# Tuning a minibinder against a Desulfonatronospira HPt domain

Target, an HPt domain-containing protein from Desulfonatronospira: MDKSQAYLENLDKIFSGDKALILKACQSFIKHSKTYMEIIHEAHRHKNGPELKRIAHSFKASFVMFGDADAQNAACDLEKIGADDKWDNCATKIKNFNDQLQNSIYHIQKILDSKFESI

Starting binder, 93 residues: SKLIKAFKEQVKDLKEIVLSLYDKAADSSDKESYKKLIERRFEVAEEFEKKFEKAENAKGNEDKQLENLEKIEDSLFDKLKAIVKLIKEAKKE

In silico complex, binder last:
Amino acid sequence: MDKSQAYLENLDKIFSGDKALILKACQSFIKHSKTYMEIIHEAHRHKNGPELKRIAHSFKASFVMFGDADAQNAACDLEKIGADDKWDNCATKIKNFNDQLQNSIYHIQKILDSKFESI
Amino acid sequence: SKLIKAFKEQVKDLKEIVLSLYDKAADSSDKESYKKLIERRFEVAEEFEKKFEKAENAKGNEDKQLENLEKIEDSLFDKLKAIVKLIKEAKKE
């Protein structure tokens, strides 16, 4: 199953097929993800565990909504770094998370594009 | 702070999505289900306003503000799960 289709099925389950709400949830995620990724990089630079933990917690909840276990696990890794204040693998874990996030944004953007055409 | 500002915007967006979902579910429901969904919708809105004010009153303690905002976010995601269950049960009829 295509990842965009899998995301859409999970969102459809939550929003009962309401296209406007699905699109709003997708747009909100993309909007906030850009700001949060900037703050993740700042948290890494300054070793700000509390900020990393809380942003990662928020992403973890969002990826539960999309039904993306891999992205959820990548967010969980960042949450643990922030909670434990152990930064040894942080650059690697941030790169993995960002790769997952950018792939997710790509597929969510496909939902946004196809929904306008399907209306 | 930059994170506090971003979290406030995110929880406000999520609140609007949750309230809109309650409204739409209520509008497509029978009379008894409508009353329950609208009552819960106003309970969610009131809870949000109280908790958001608590986060605002913690101004000057960033860790406490972030803690309060995280709790709001967690609660709103829990409400999404609750709405899904209610809609699923209503559709069995």

Binder helix 1 runs from target I39 and Y36 past H32 to F15 and L21. Helix 3 crosses target R54, H57 and S58, then reaches a nonpolar patch formed by A61, M65 and I14.

All structures and outcomes here come from computational prediction, not measurement. Each variant is built on and compared with the template, the best design so far.

## E73V/D74G

Applied to the starting template, E73V/D74G is predicted to disfavor binding. Binder E73 and D74 hydrogen-bond to target S58 and H57, respectively. Valine only grazes S58 and glycine makes no lasting contact, so lost polar pairing is a plausible cause.

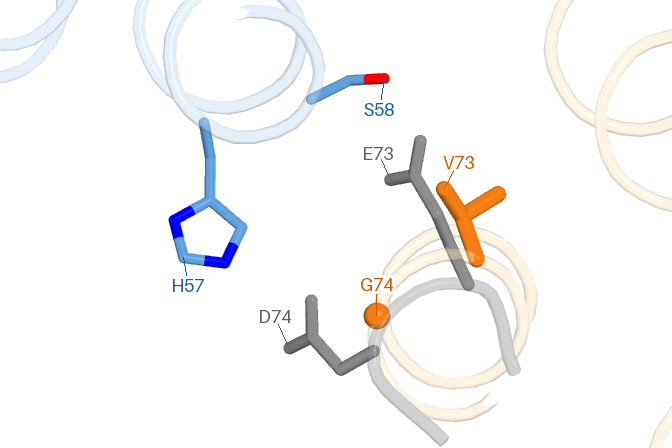
E73V/D74G beside target H57 and S58, with old side chains gray, new ones orange and target residues blue. The close-ups each come from a single predicted structure, whose polar contacts are dashed; the text counts only contacts that most of the models share.

## F7M/E9S

Predicted affinity for the F7M/E9S variant goes up. Methionine keeps the phenylalanine's contacts with target Y36 and R54 but leaves S58. Where glutamate only brushed target H32, the short serine hydrogen-bonds to it. A closer fit around H32 may help, though neither mutation is tested alone. This variant becomes the template.

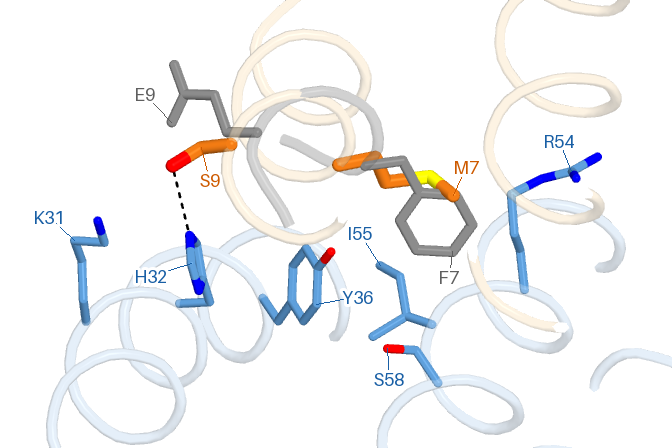
F7M/E9S with target H32, Y36, R54 and S58.

## F77T/K88R

F77T/K88R likely makes a much poorer binder than the template. The F77 ring rests against target A61, which threonine scarcely reaches, and binder L80 loses target I14. R88 adds only glancing contact with target K13 and I14. Lost nonpolar bulk at 77 is the likelier cause.

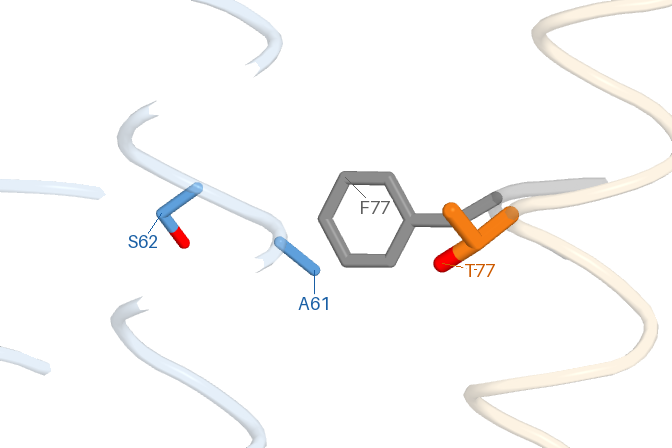
F77T near target A61 and S62.

## Q10L/E67D

Binding-wise, the Q10L/E67D variant is predicted to be about unchanged. Leucine stays against target H32 and Y36 but gives up the glutamine's hydrogen bonds to Y36 and S58. D67 forms a salt bridge with target R54, which E67 hardly met. These changes may cancel, or both may matter little. The template stays.

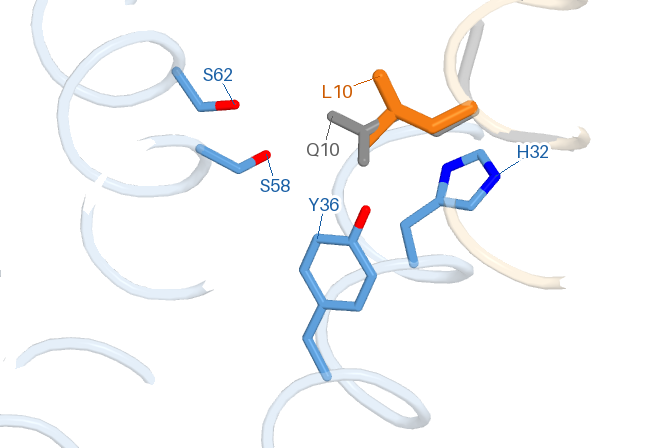
Q10L among target H32, Y36, S58 and S62.

## A6D/S9F/K91E

Swapping in A6D/S9F/K91E is expected to leave a far weaker binder. The variant has no reliable modelled placement, so its contacts are unknown. In the template, A6 sits against target Y36, S9 bonds to target H32, and K91 skims target S16. Charge at 6 or bulk at 9 could plausibly disrupt this close fit.

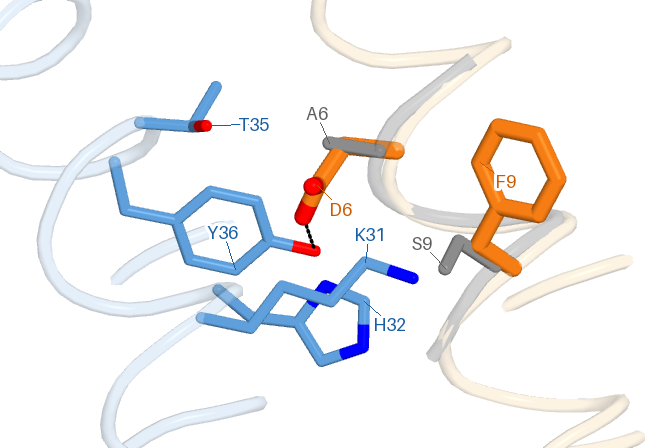
A6D/S9F with target K31, H32, T35 and Y36.

## E16R/F77E

E16R/F77E is predicted to be strongly affinity-reducing. Arginine replaces a salt bridge to target K24 with a like-charge encounter. E77 still meets target A61, but brings a carboxylate to a nonpolar surface. Either mismatch could contribute.

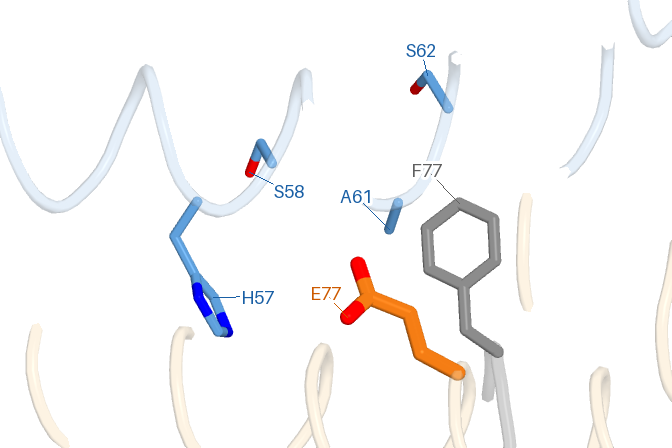
F77E near target H57, S58, A61 and S62.

## E67Q/E70W/D74E

On this template, E67Q/E70W/D74E sharply disfavors predicted binding. Tryptophan lies against target R54 but cannot keep the E70 salt bridge, and Q67 drifts from R54. E74 loses the hydrogen bond to target H57 despite keeping its charge, suggesting that side-chain length matters there.

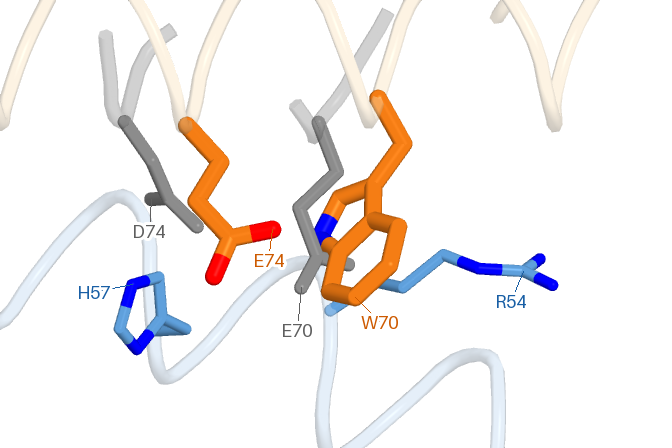
E70W/D74E beside target R54 and H57.

## K81F/V84S/K88R

Predicted affinity rises for K81F/V84S/K88R. Neither lysine had a lasting target contact. F81 now covers target I14, V64 and M65, a good match for a nonpolar ring. S84 keeps the valine's contact with I14 and hydrogen-bonds to its backbone, while R88 bonds to the backbone of target K13. Together they appear to extend the interface, and all three enter the template.

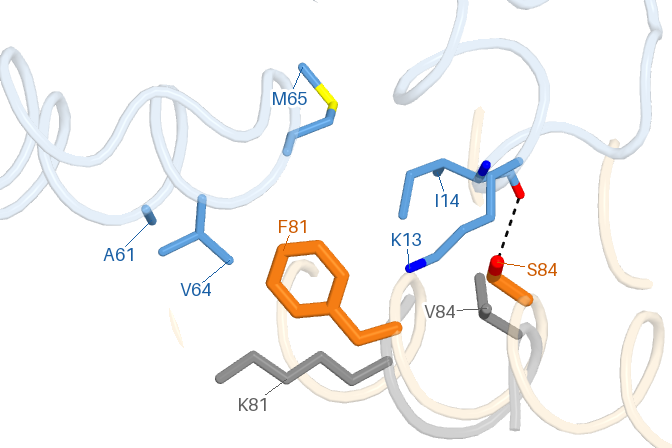
K81F/V84S with target K13, I14, V64 and M65.

## E67F/F81M

E67F/F81M likely binds on par with the template, which is retained. Position 67 still only skims target R54. M81 keeps target I14 but lets go of V64 and M65, while binder F77 picks up V64, perhaps compensating.

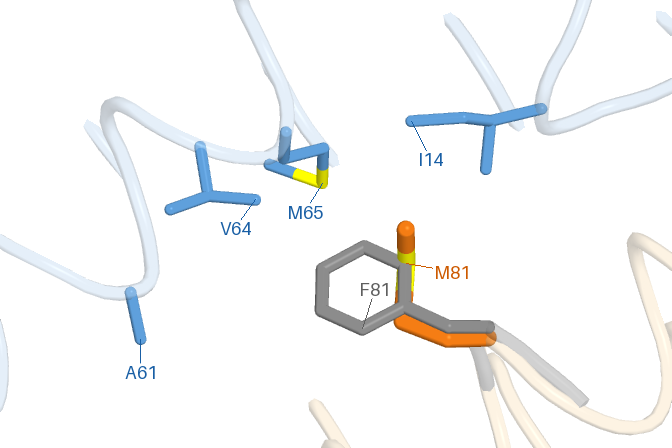
F81M facing target I14, A61, V64 and M65.

## L21M/F77L/L80Y

Modelled binding of L21M/F77L/L80Y is badly impaired. M21 keeps target F15 but loses target L21. L77 trades target S62 for M65, and Y80 spreads from target F15 onto I14 and M65. Meanwhile binder F81 loses those two residues and S84 loses its backbone bond. The new arrangement may displace better contacts than it creates.

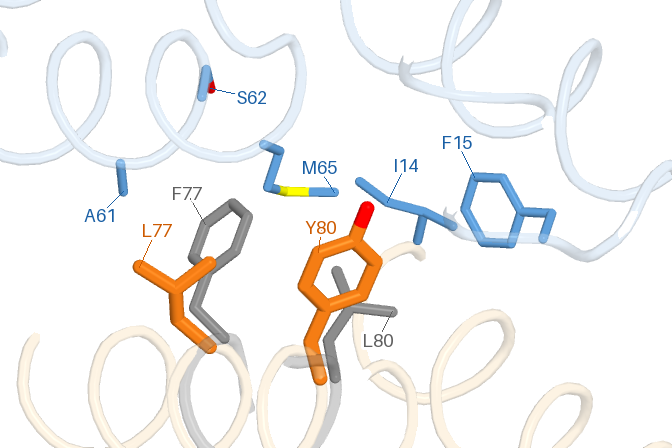
F77L/L80Y among target I14, F15, A61, S62 and M65.

## Q10E/E16D/K24M

Swapping in Q10E/E16D/K24M should leave an equally good binder, by prediction. E10 preserves the glutamine's hydrogen bonds. The shorter D16 loses the salt bridge to target K24, and M24 touches target D18 without the lysine's charge pairing. These bridges seem dispensable, and the template stays.

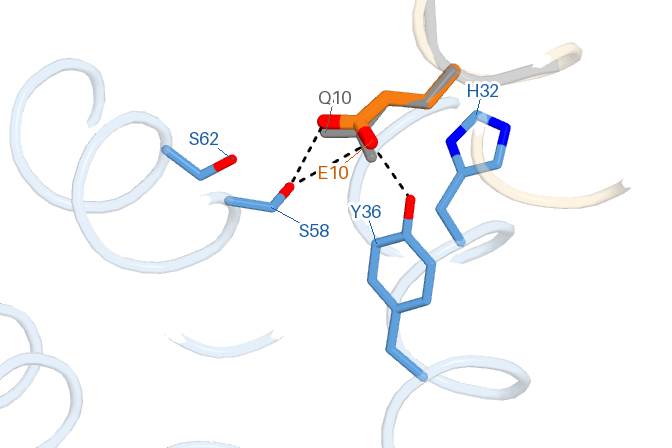
Q10E among target H32, Y36, S58 and S62.

## S20V/L66E/E67D

S20V/L66E/E67D comes out affinity-neutral in the prediction and is not kept. Valine meets target L21 as serine did. E66 and D67 both gain salt bridges to target R54, but E66 also approaches the like-charged target E51, which may offset the benefit.

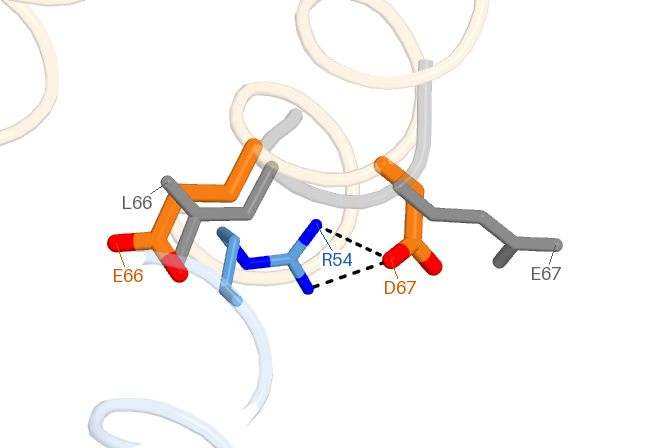
L66E/E67D around target R54.

## E67D/I83V

Applied to the template, E67D/I83V is predicted to be binding-neutral and is left behind. Neither residue at 83 holds the target. D67 again bridges to target R54 without a net gain, perhaps because binder E70 already pairs with that arginine.

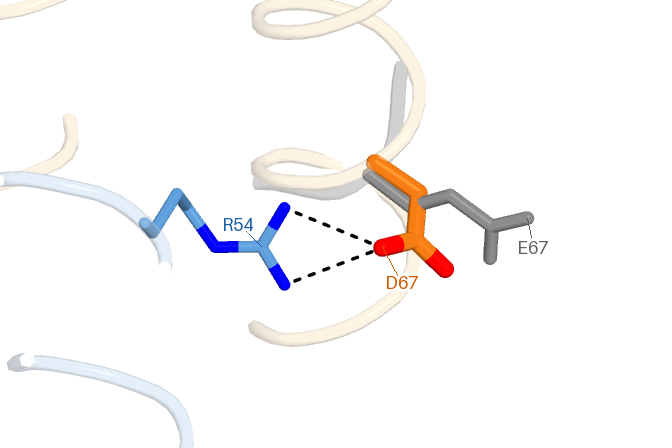
E67D beside target R54.

## E16D/D27S

Predicted affinity for E16D/D27S stays about the same, so the template stands. Position 27 remains off the interface, and D16 again falls short of a salt bridge with target K24. That pairing appears optional.

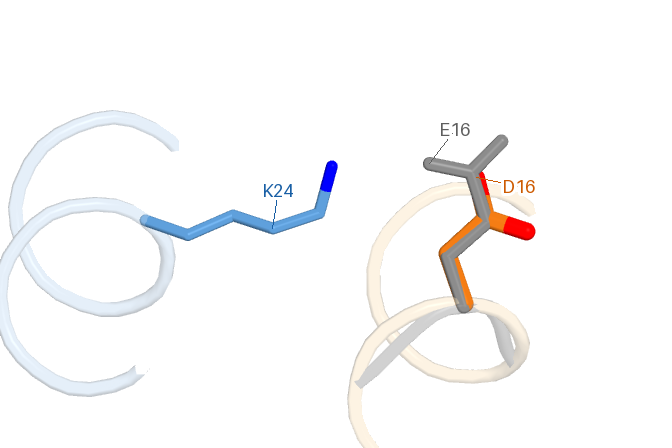
E16D beside target K24.

## L66N/D74G

L66N/D74G is likely a poorer binder than the template. Asparagine keeps the leucine's contact with target R54, whereas glycine loses the hydrogen bond to target H57. Every variant replacing D74 fares worse, which points to this aspartate, although it never changes alone.

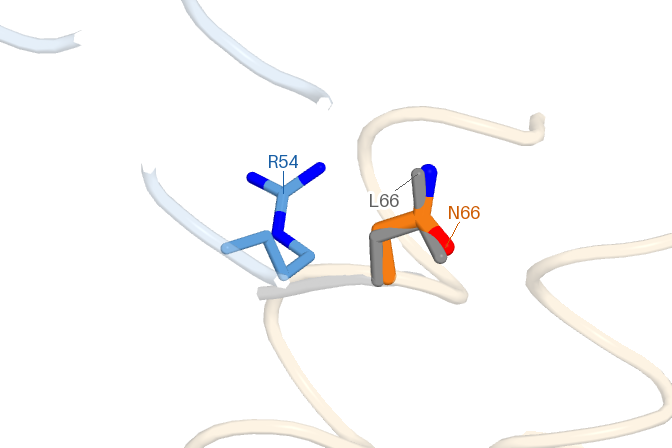
L66N beside target R54.

## I17V/F77Y

Binding-wise, I17V/F77Y is computed to be essentially unchanged, and is not adopted. The smaller valine keeps target F15 and K24 but loses A25. Tyrosine holds target A61 and hydrogen-bonds to S62. Unlike the other replacements at 77, it preserves an aromatic ring, which may explain the tolerance.

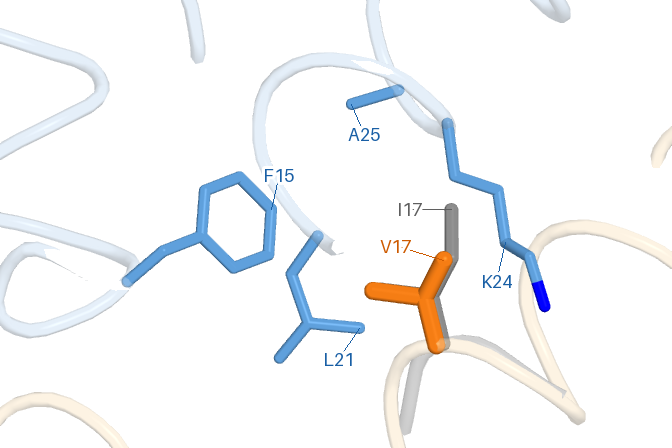
I17V among target F15, L21, K24 and A25.

## Q10I/L66Q/K91L

Swapping in Q10I/L66Q/K91L is predicted to weaken binding greatly. No trustworthy complex emerges, so contacts cannot explain the result. In the template, Q10 lies against target H32 and Y36, L66 meets target R54, and K91 is marginal. Leucine and glutamate were tolerated at 10, so isoleucine's branching near the backbone is one suspect.

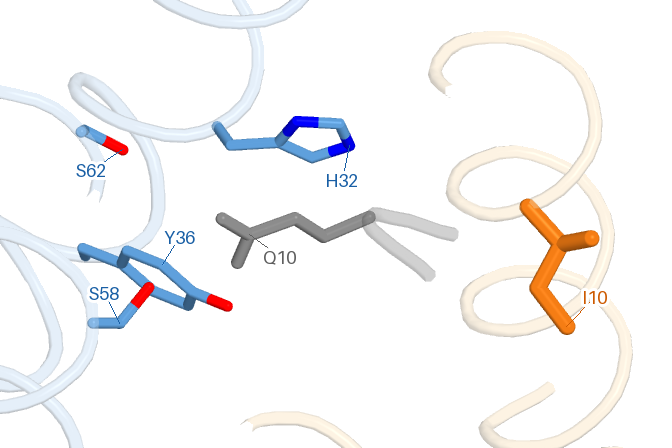
Q10I, overlaid on the template's pose, with target H32, Y36, S58 and S62.

## F77L/S84I/R88Q

F77L/S84I/R88Q is strongly affinity-reducing in the prediction. Leucine leaves target S62 and only grazes A61. I84 touches target I14 but has no hydroxyl for the serine's backbone bond, while Q88 keeps the bond to the target K13 backbone. Binder L80 and F81 also lose target F15 and I14, respectively, suggesting that this end of helix 3 loosens.

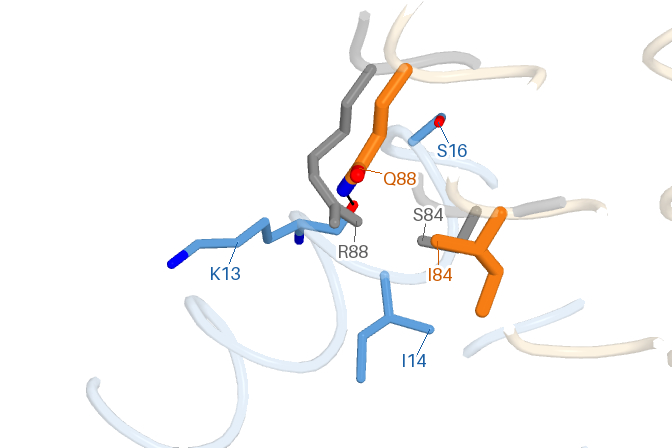
S84I/R88Q near target K13, I14 and S16.

## What this target wants

The best design carries F7M/E9S and K81F/V84S/K88R, and is predicted to bind better than the start, with a confidently modelled interface.

Final binder: SKLIKAMKSQVKDLKEIVLSLYDKAADSSDKESYKKLIERRFEVAEEFEKKFEKAENAKGNEDKQLENLEKIEDSLFDKLFAISKLIREAKKE

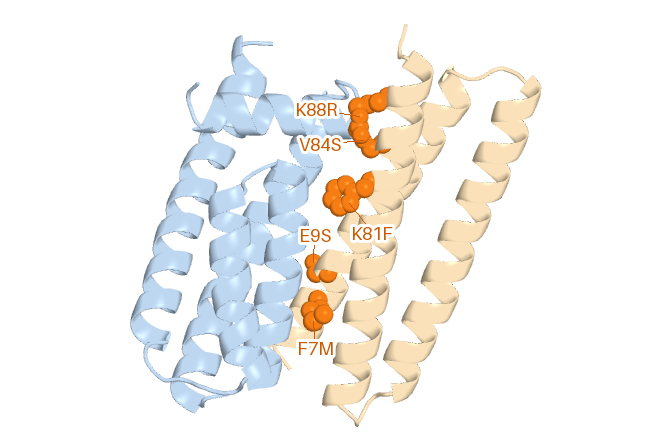
The final complex, with the target pale blue, the binder pale orange and side chains that differ from the start as orange spheres.

Because mutations came in groups, preferences at single positions are inferences. On helix 3, the predictions favor an aromatic residue at binder 77, over target A61, and a nonpolar phenylalanine or methionine at 81, against target I14. They favor leucine at 80, with serine at 84 and arginine at 88 bonding to the target backbone at I14 and K13. They also favor keeping binder E70, E73 and D74 paired with target R54, S58 and H57.

On helix 1, the predictions favor small residues at binder 6 and 9, against target Y36 and H32. Position 10 accepts glutamine, glutamate or leucine, and isoleucine or valine at 17 covers target F15.

Extra salt bridges to target R54 bring no predicted gain. The changes to avoid are those found in variants with large predicted losses, chiefly a nonaromatic residue at 77, bulk at 70 or 80, charge at 6 with bulk at 9, isoleucine at 10 or 84, and a positive charge facing target K24.